# Varying a two-helix minibinder against a phage tail terminator-like protein

The target is a phage tail terminator-like protein from Pseudomonas, possibly a single domain of it. The site takes in the helical stretch near its N-terminus and the neighbouring strands and loops.

Target sequence: MSELKVNAALVSAYLATGIIPQARTAFEGVTFEPKAGQTWARLTNLISYREKVGMASGDSSEVGGILQIDLRYPKGVGTGPMLADADTLMRLFDPPKALIYEGQKVKIRRVQRRAISVEDIWQTVSVDVYYWANIVQP

Starting binder, 66 residues: SKEAQKLFQKELQKFLKRMLKEFEKLRRENGGLSRKQIRAFMRKFNKKLQQFVKDFTKRMEKKAAQ

All structures and binding outcomes here are computed, and none has been checked by experiment. Each candidate is made from, and compared with, the incumbent, the best design so far.

## 1. Q13I

Q13I is predicted to reduce affinity. Q13, on binder helix 1, only grazes target S12 and Y101, and with isoleucine the binder cannot be placed reliably. Such light contact does not explain the loss, though this edge may prefer a polar side chain.

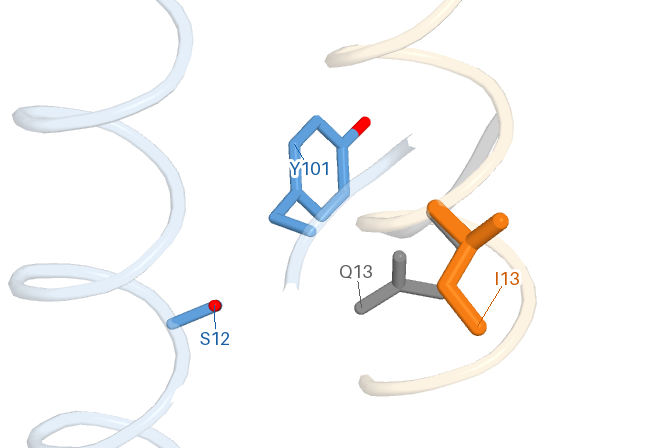
Q13I beside target S12 and Y101, with the old side chain gray, the new one orange and target residues blue. These views use one predicted model apiece and draw its polar contacts as dashes; only those that persist from model to model count as bonds in the text.

## 2. L12E, K17P, M42A

The model gives L12E, K17P and M42A together greatly impaired binding. In the incumbent, L12 rests on target L15, M42 lies against target L4 and N7, and K17 skims target Y101 and E102. The candidate has no dependable pose. A charge at a hydrophobic contact, a proline in helix 1 and a truncated methionine could each contribute.

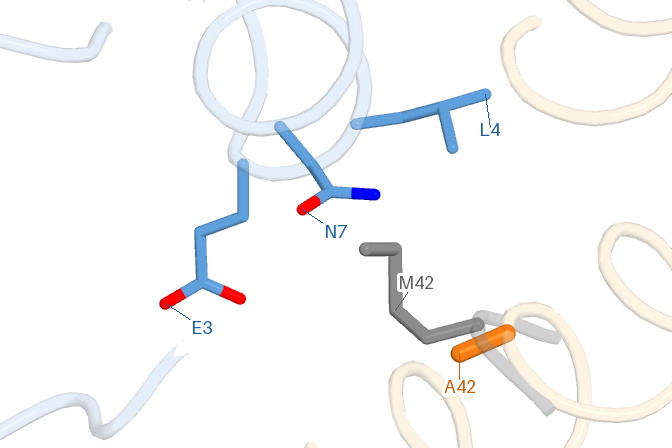
M42A near target E3, L4 and N7, with the candidate laid onto the earlier design's pose.

## 3. F23Y, E24R, Q50E

Should the binder carry F23Y, E24R and Q50E, its predicted affinity falls. Binder F23 covers target S2 and L4, while E24 has no lasting contact. Q50, on helix 2, hydrogen-bonds to the backbone of target T25 and F27 and touches F27 and V30. The new pose is uncertain. Glutamate lacks glutamine's hydrogen-bond donor, a plausible but unisolated cause.

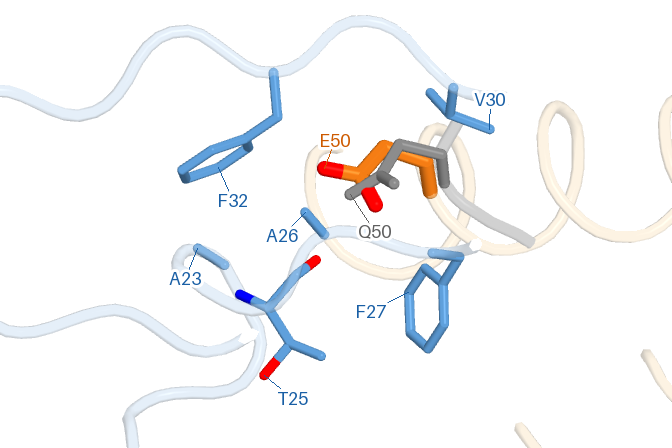
Q50E among target T25, A26, F27 and V30.

## 4. L20P, M42H, Q50N

Applied to the incumbent, L20P, M42H and Q50N strongly disfavor binding in the model. Binder L20 sits against target L4, K5, Y101 and E102, so all three replaced residues are at the interface, and no trustworthy pose remains. Proline may distort helix 1, histidine is more polar than methionine, and asparagine may fall short of the target backbone.

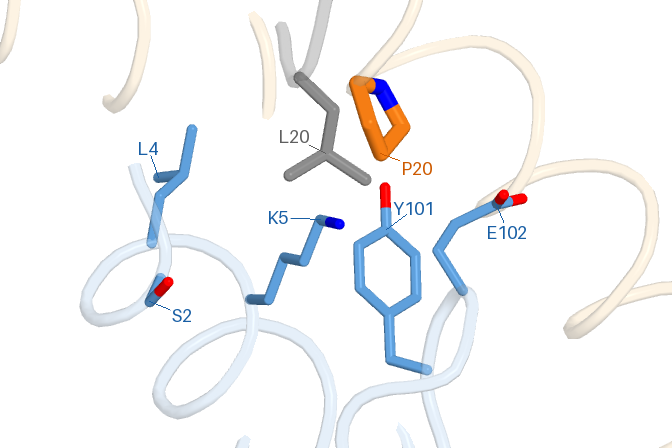
L20P with target L4, K5, Y101 and E102.

## 5. L20D

All told, the L20D candidate is expected to bind about as well as the incumbent. Aspartate gives up leucine's contacts with target L4, Y101 and E102 but stays against K5 and forms a salt bridge with it. Binder L12 also gains target S12. The charge pair may offset the lost packing. The incumbent stays.

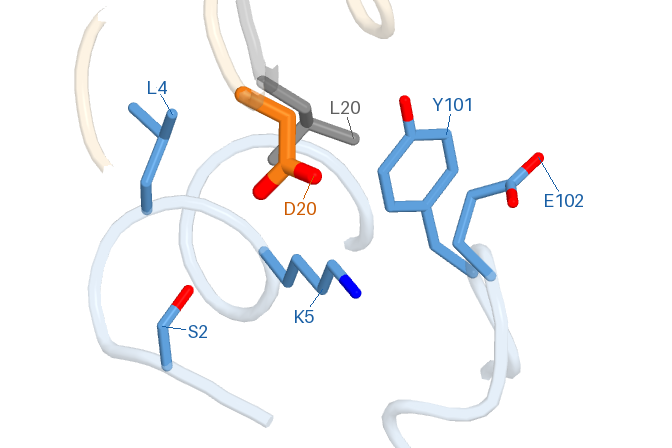
L20D with target L4, K5, Y101 and E102.

## 6. K2A

K2A is predicted to be affinity-neutral. Neither side chain holds a contact from this position at the start of helix 1. Binder F23 and R27 pick up target M1, and M42 picks up target E3, without evident benefit. The change is not kept.

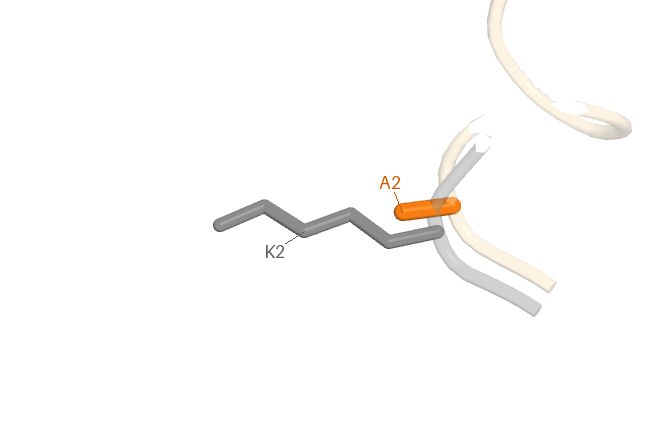
K2A, with no target residue close enough to be drawn.

## 7. V53H

The model returns impaired binding for V53H. V53, on binder helix 2, nestles against target Q22 and F27, whereas the histidine candidate has no reliable placement. A polar ring probably suits the face of F27 less well than an aliphatic side chain does.

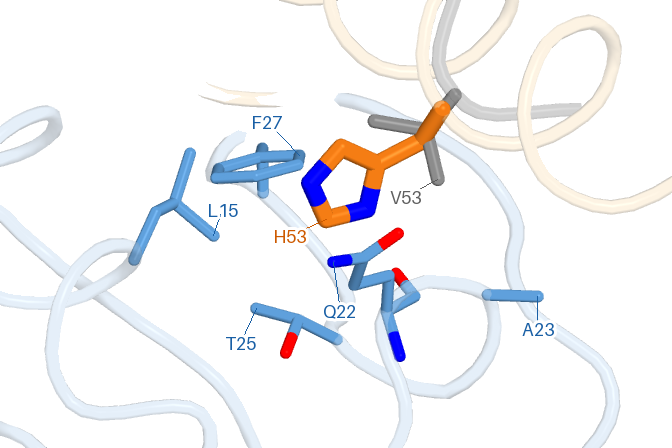
V53H near target Q22, A23 and F27.

## 8. L12E, L16P, K47I

With L12E, L16P and K47I, predicted affinity falls sharply. In the incumbent, L12 meets target L15, L16 meets target Y101, and K47 brushes target V30. The candidate's pose is unresolved. Replacing both helix 1 leucines with a charge and a helix breaker is the likely problem, but the changes cannot be separated.

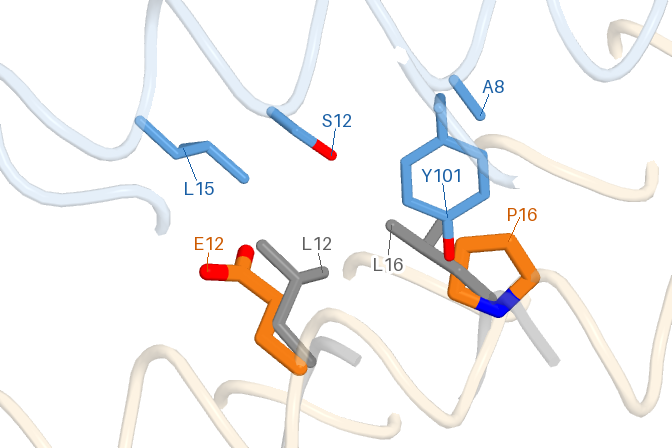
L16P and L12E facing target A8, S12, L15 and Y101.

## 9. L49W

Applied to the incumbent, L49W is computed to disfavor binding heavily. L49, on binder helix 2, leans on target F27, and with tryptophan the model finds no convincing complex. Both residues are hydrophobic, which suggests that the indole is too large for the space.

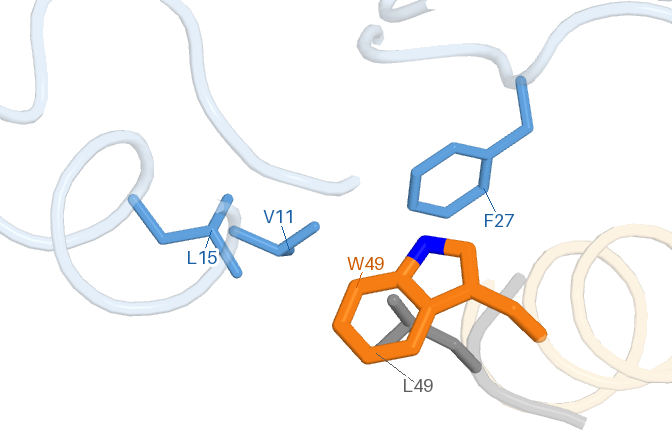
L49W beside target V11, L15 and F27.

## 10. R35N

Overall, the R35N candidate is predicted to bind no differently. R35, early in binder helix 2, lies close to the like charge of target R50. Asparagine removes that pairing and scarcely reaches R50, while binder R27 gains a hydrogen bond to the backbone of target M1. The repulsion apparently costs little, and R35 stays.

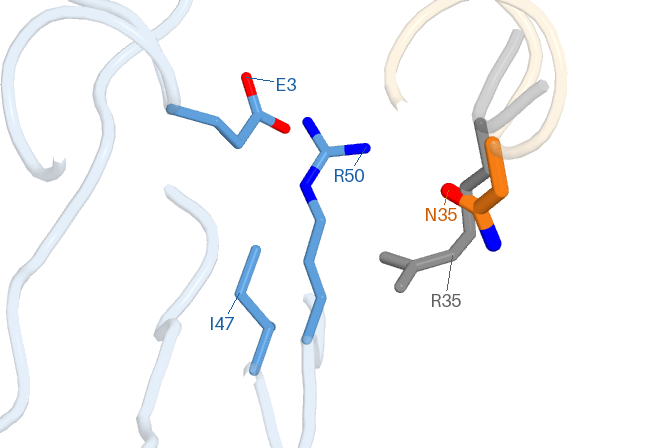
R35N near target E3, I47 and R50.

## 11. L20V

L20V is predicted to enhance affinity greatly. Valine keeps leucine's contacts with target L4 and K5 and lets go of Y101 and E102. Binder M42 gains target E3, while Q5 loses its hydrogen bond to the backbone of target L15. A compact hydrophobic residue may let helix 1 seat better while preserving the L4 contact that aspartate loses. This candidate becomes the incumbent.

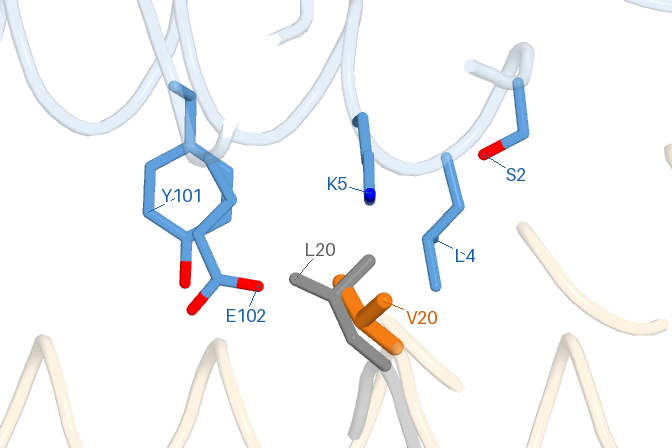
L20V with target L4, K5, Y101 and E102.

## 12. M19F

The model reports much poorer binding for M19F. Both side chains, on binder helix 1, only graze target L4. Binder Q5 even gains hydrogen bonds to target Q22 and the L15 backbone, and Q9 reaches target A16. These contacts do not explain the drop; the rigid ring may disturb the binder's own packing.

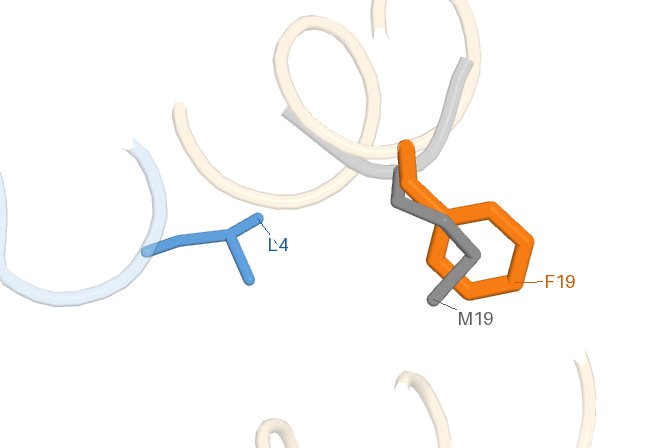
M19F beside target L4.

## 13. I38V

Should the binder carry I38V, its affinity is expected to rise. Like isoleucine, valine at this helix 2 position rests against target E3. Binder F23 now reaches E3 too, Q5 hydrogen-bonds to target Q22, and the backbone of binder loop residue L33 hydrogen-bonds to target R50. Removing a methyl group may allow a closer approach. I38V joins L20V in the incumbent.

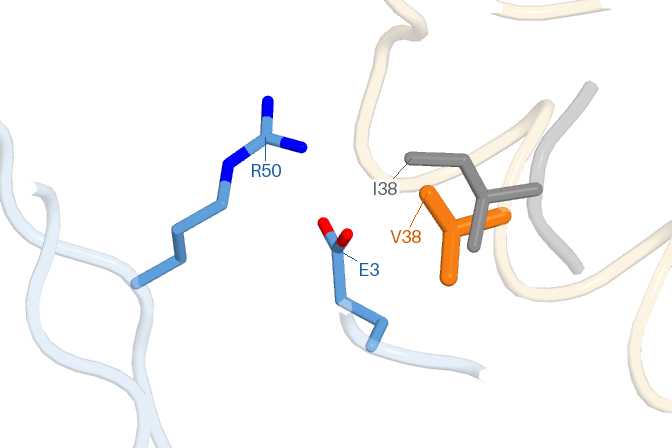
I38V with target E3 and R50.

## 14. K47R

Applied to the incumbent, K47R is binding-neutral in the prediction. Lysine and arginine, both long and positive, only skim target V30 from helix 2, so little changes locally. A new contact between binder K17 and target E102 brings no clear advantage, and K47 stays.

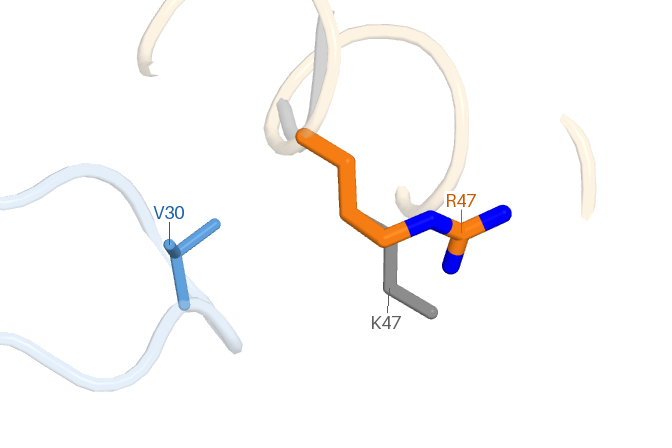
K47R beside target V30.

## 15. F56L

All told, the F56L candidate is modelled to bind far more weakly. F56, late in binder helix 2, just reaches target Q22, and leucine holds no contact. Binder Q13 gains a hydrogen bond to target S12, but F8 loses target L15, F23 loses target E3, and L33 loses its bond to target R50. Such scattered losses suggest that the ring braces the binder's helices.

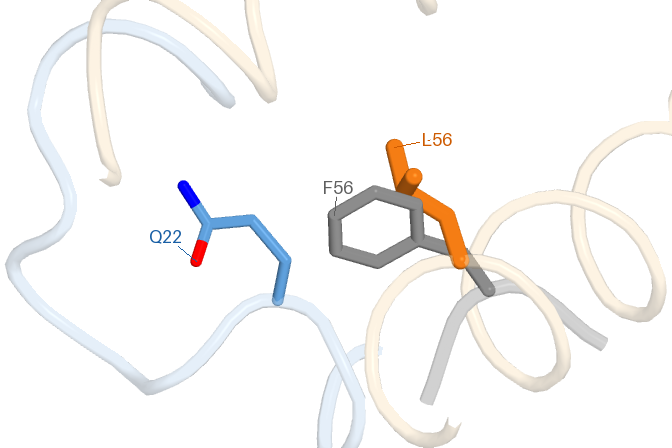
F56L near target Q22.

## 16. F8L

F8L is predicted to reduce affinity severely. F8, on binder helix 1, spans target L15 and Q22, while leucine reaches only Q22. Binder Q5, F23 and L33 lose their links to target Q22, E3 and R50 respectively, although Q13 gains a hydrogen bond to target S12. The aromatic ring seems necessary to fill this end of the interface.

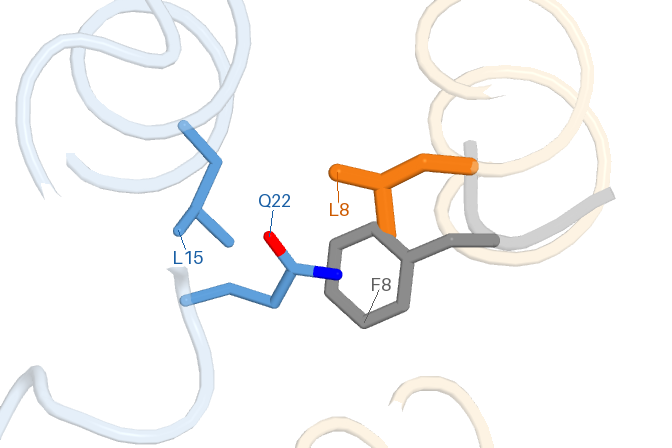
F8L with target L15 and Q22.

## 17. V20D

The model shows greatly impaired binding for V20D. Aspartate again forms a salt bridge with target K5 and forfeits L4. Binder L16 loses target A8, F23 loses target E3, and E24 loses a hydrogen bond to target S2. This agrees with candidate 5: aspartate roughly matches leucine in the predictions, and valine far surpasses both.

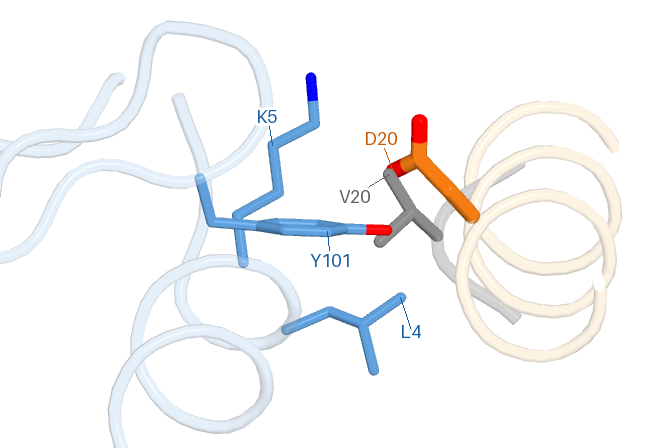
V20D with target L4, K5 and Y101.

## 18. F45A, N46G, K47V

Should the binder carry F45A, N46G and K47V, its computed affinity falls steeply. In the incumbent, F45 covers target L4, N46 lies against target F27 and E28 and hydrogen-bonds to the E28 backbone, and K47 grazes target V30. The candidate cannot be placed with confidence. Lost side chains and a helix-loosening glycine may share the blame.

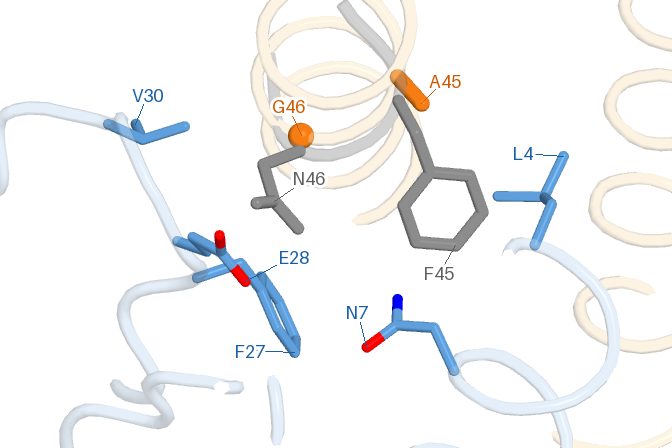
N46G and F45A opposite target L4, N7, F27 and E28.

## 19. Q9M, K25A, V53I

Applied to the incumbent, Q9M, K25A and V53I are predicted to favor binding. Binder M9 trades glutamine's hydrogen bond to the target L15 backbone for packing against L15 and A16. I53 reaches target F27 as well as Q22, where the incumbent's valine meets only Q22. Position 25 makes no lasting contact either way.

Elsewhere, binder Q5 shifts its hydrogen bond from target Q22 to the L15 backbone, Q13 bonds to target S12, and R27 touches target S2. Binder N46 and Q50 lose packing with target E28 and F27 respectively. Added hydrophobic contact plausibly explains the gain, though no single change can be credited. All three are kept.

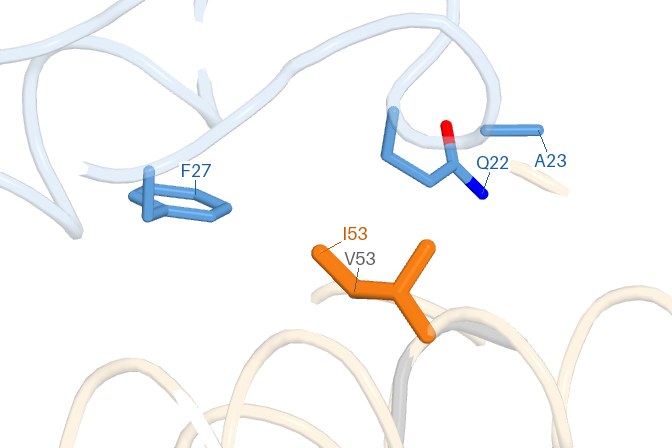
V53I with target Q22, A23 and F27.

## The resulting design

The best design carries Q9M, L20V, K25A, I38V and V53I. It is predicted to bind far better than the starting binder, with a confidently modelled interface.

Final sequence: SKEAQKLFMKELQKFLKRMVKEFEALRRENGGLSRKQVRAFMRKFNKKLQQFIKDFTKRMEKKAAQ

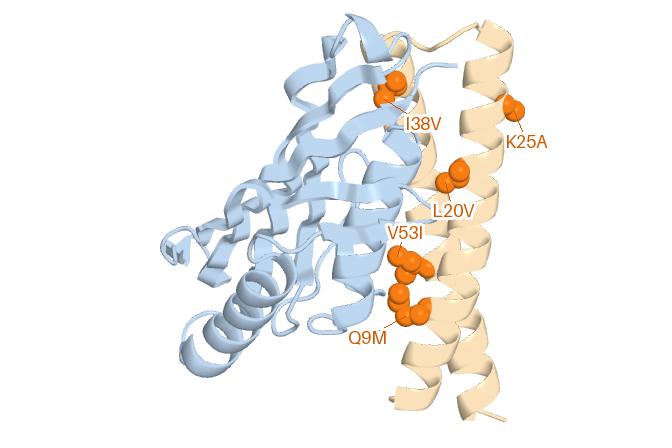
The whole final complex, with the target pale blue, the binder pale orange and side chains that differ from the start as orange spheres.

## What this target wants from a binder

The predictions favor hydrophobic cover over three target residues. Target L4 is surrounded by binder V20, F23, F41, M42 and F45, target L15 by F8, M9 and L12, and target F27 by L49 and I53. Binder L16 extends this cover to target A8 and Y101.

Size matters at each patch. The model prefers compact valine at binder positions 20 and 38, phenylalanine over leucine at 8, and leucine over tryptophan at 49. Position 53 appears to want an aliphatic residue. F56 and M19 are best left in place despite their slight target contact, possibly because they support the fold.

Polar groups line the edges. Binder Q5, R27, N46 and Q50 hydrogen-bond to target backbone, Q13 and E24 to target serines, and the L33 backbone to target R50. Of these positions, only 13 is tested alone, and glutamine is favored there over isoleucine.

The predictions argue against extra bulk at binder positions 19 and 49, histidine at 53, and trading V20 for a salt bridge. Helical proline or glycine and a charge at position 12 also look risky, though they appear only in combined changes. The single changes at positions 2, 35 and 47 bring no predicted gain.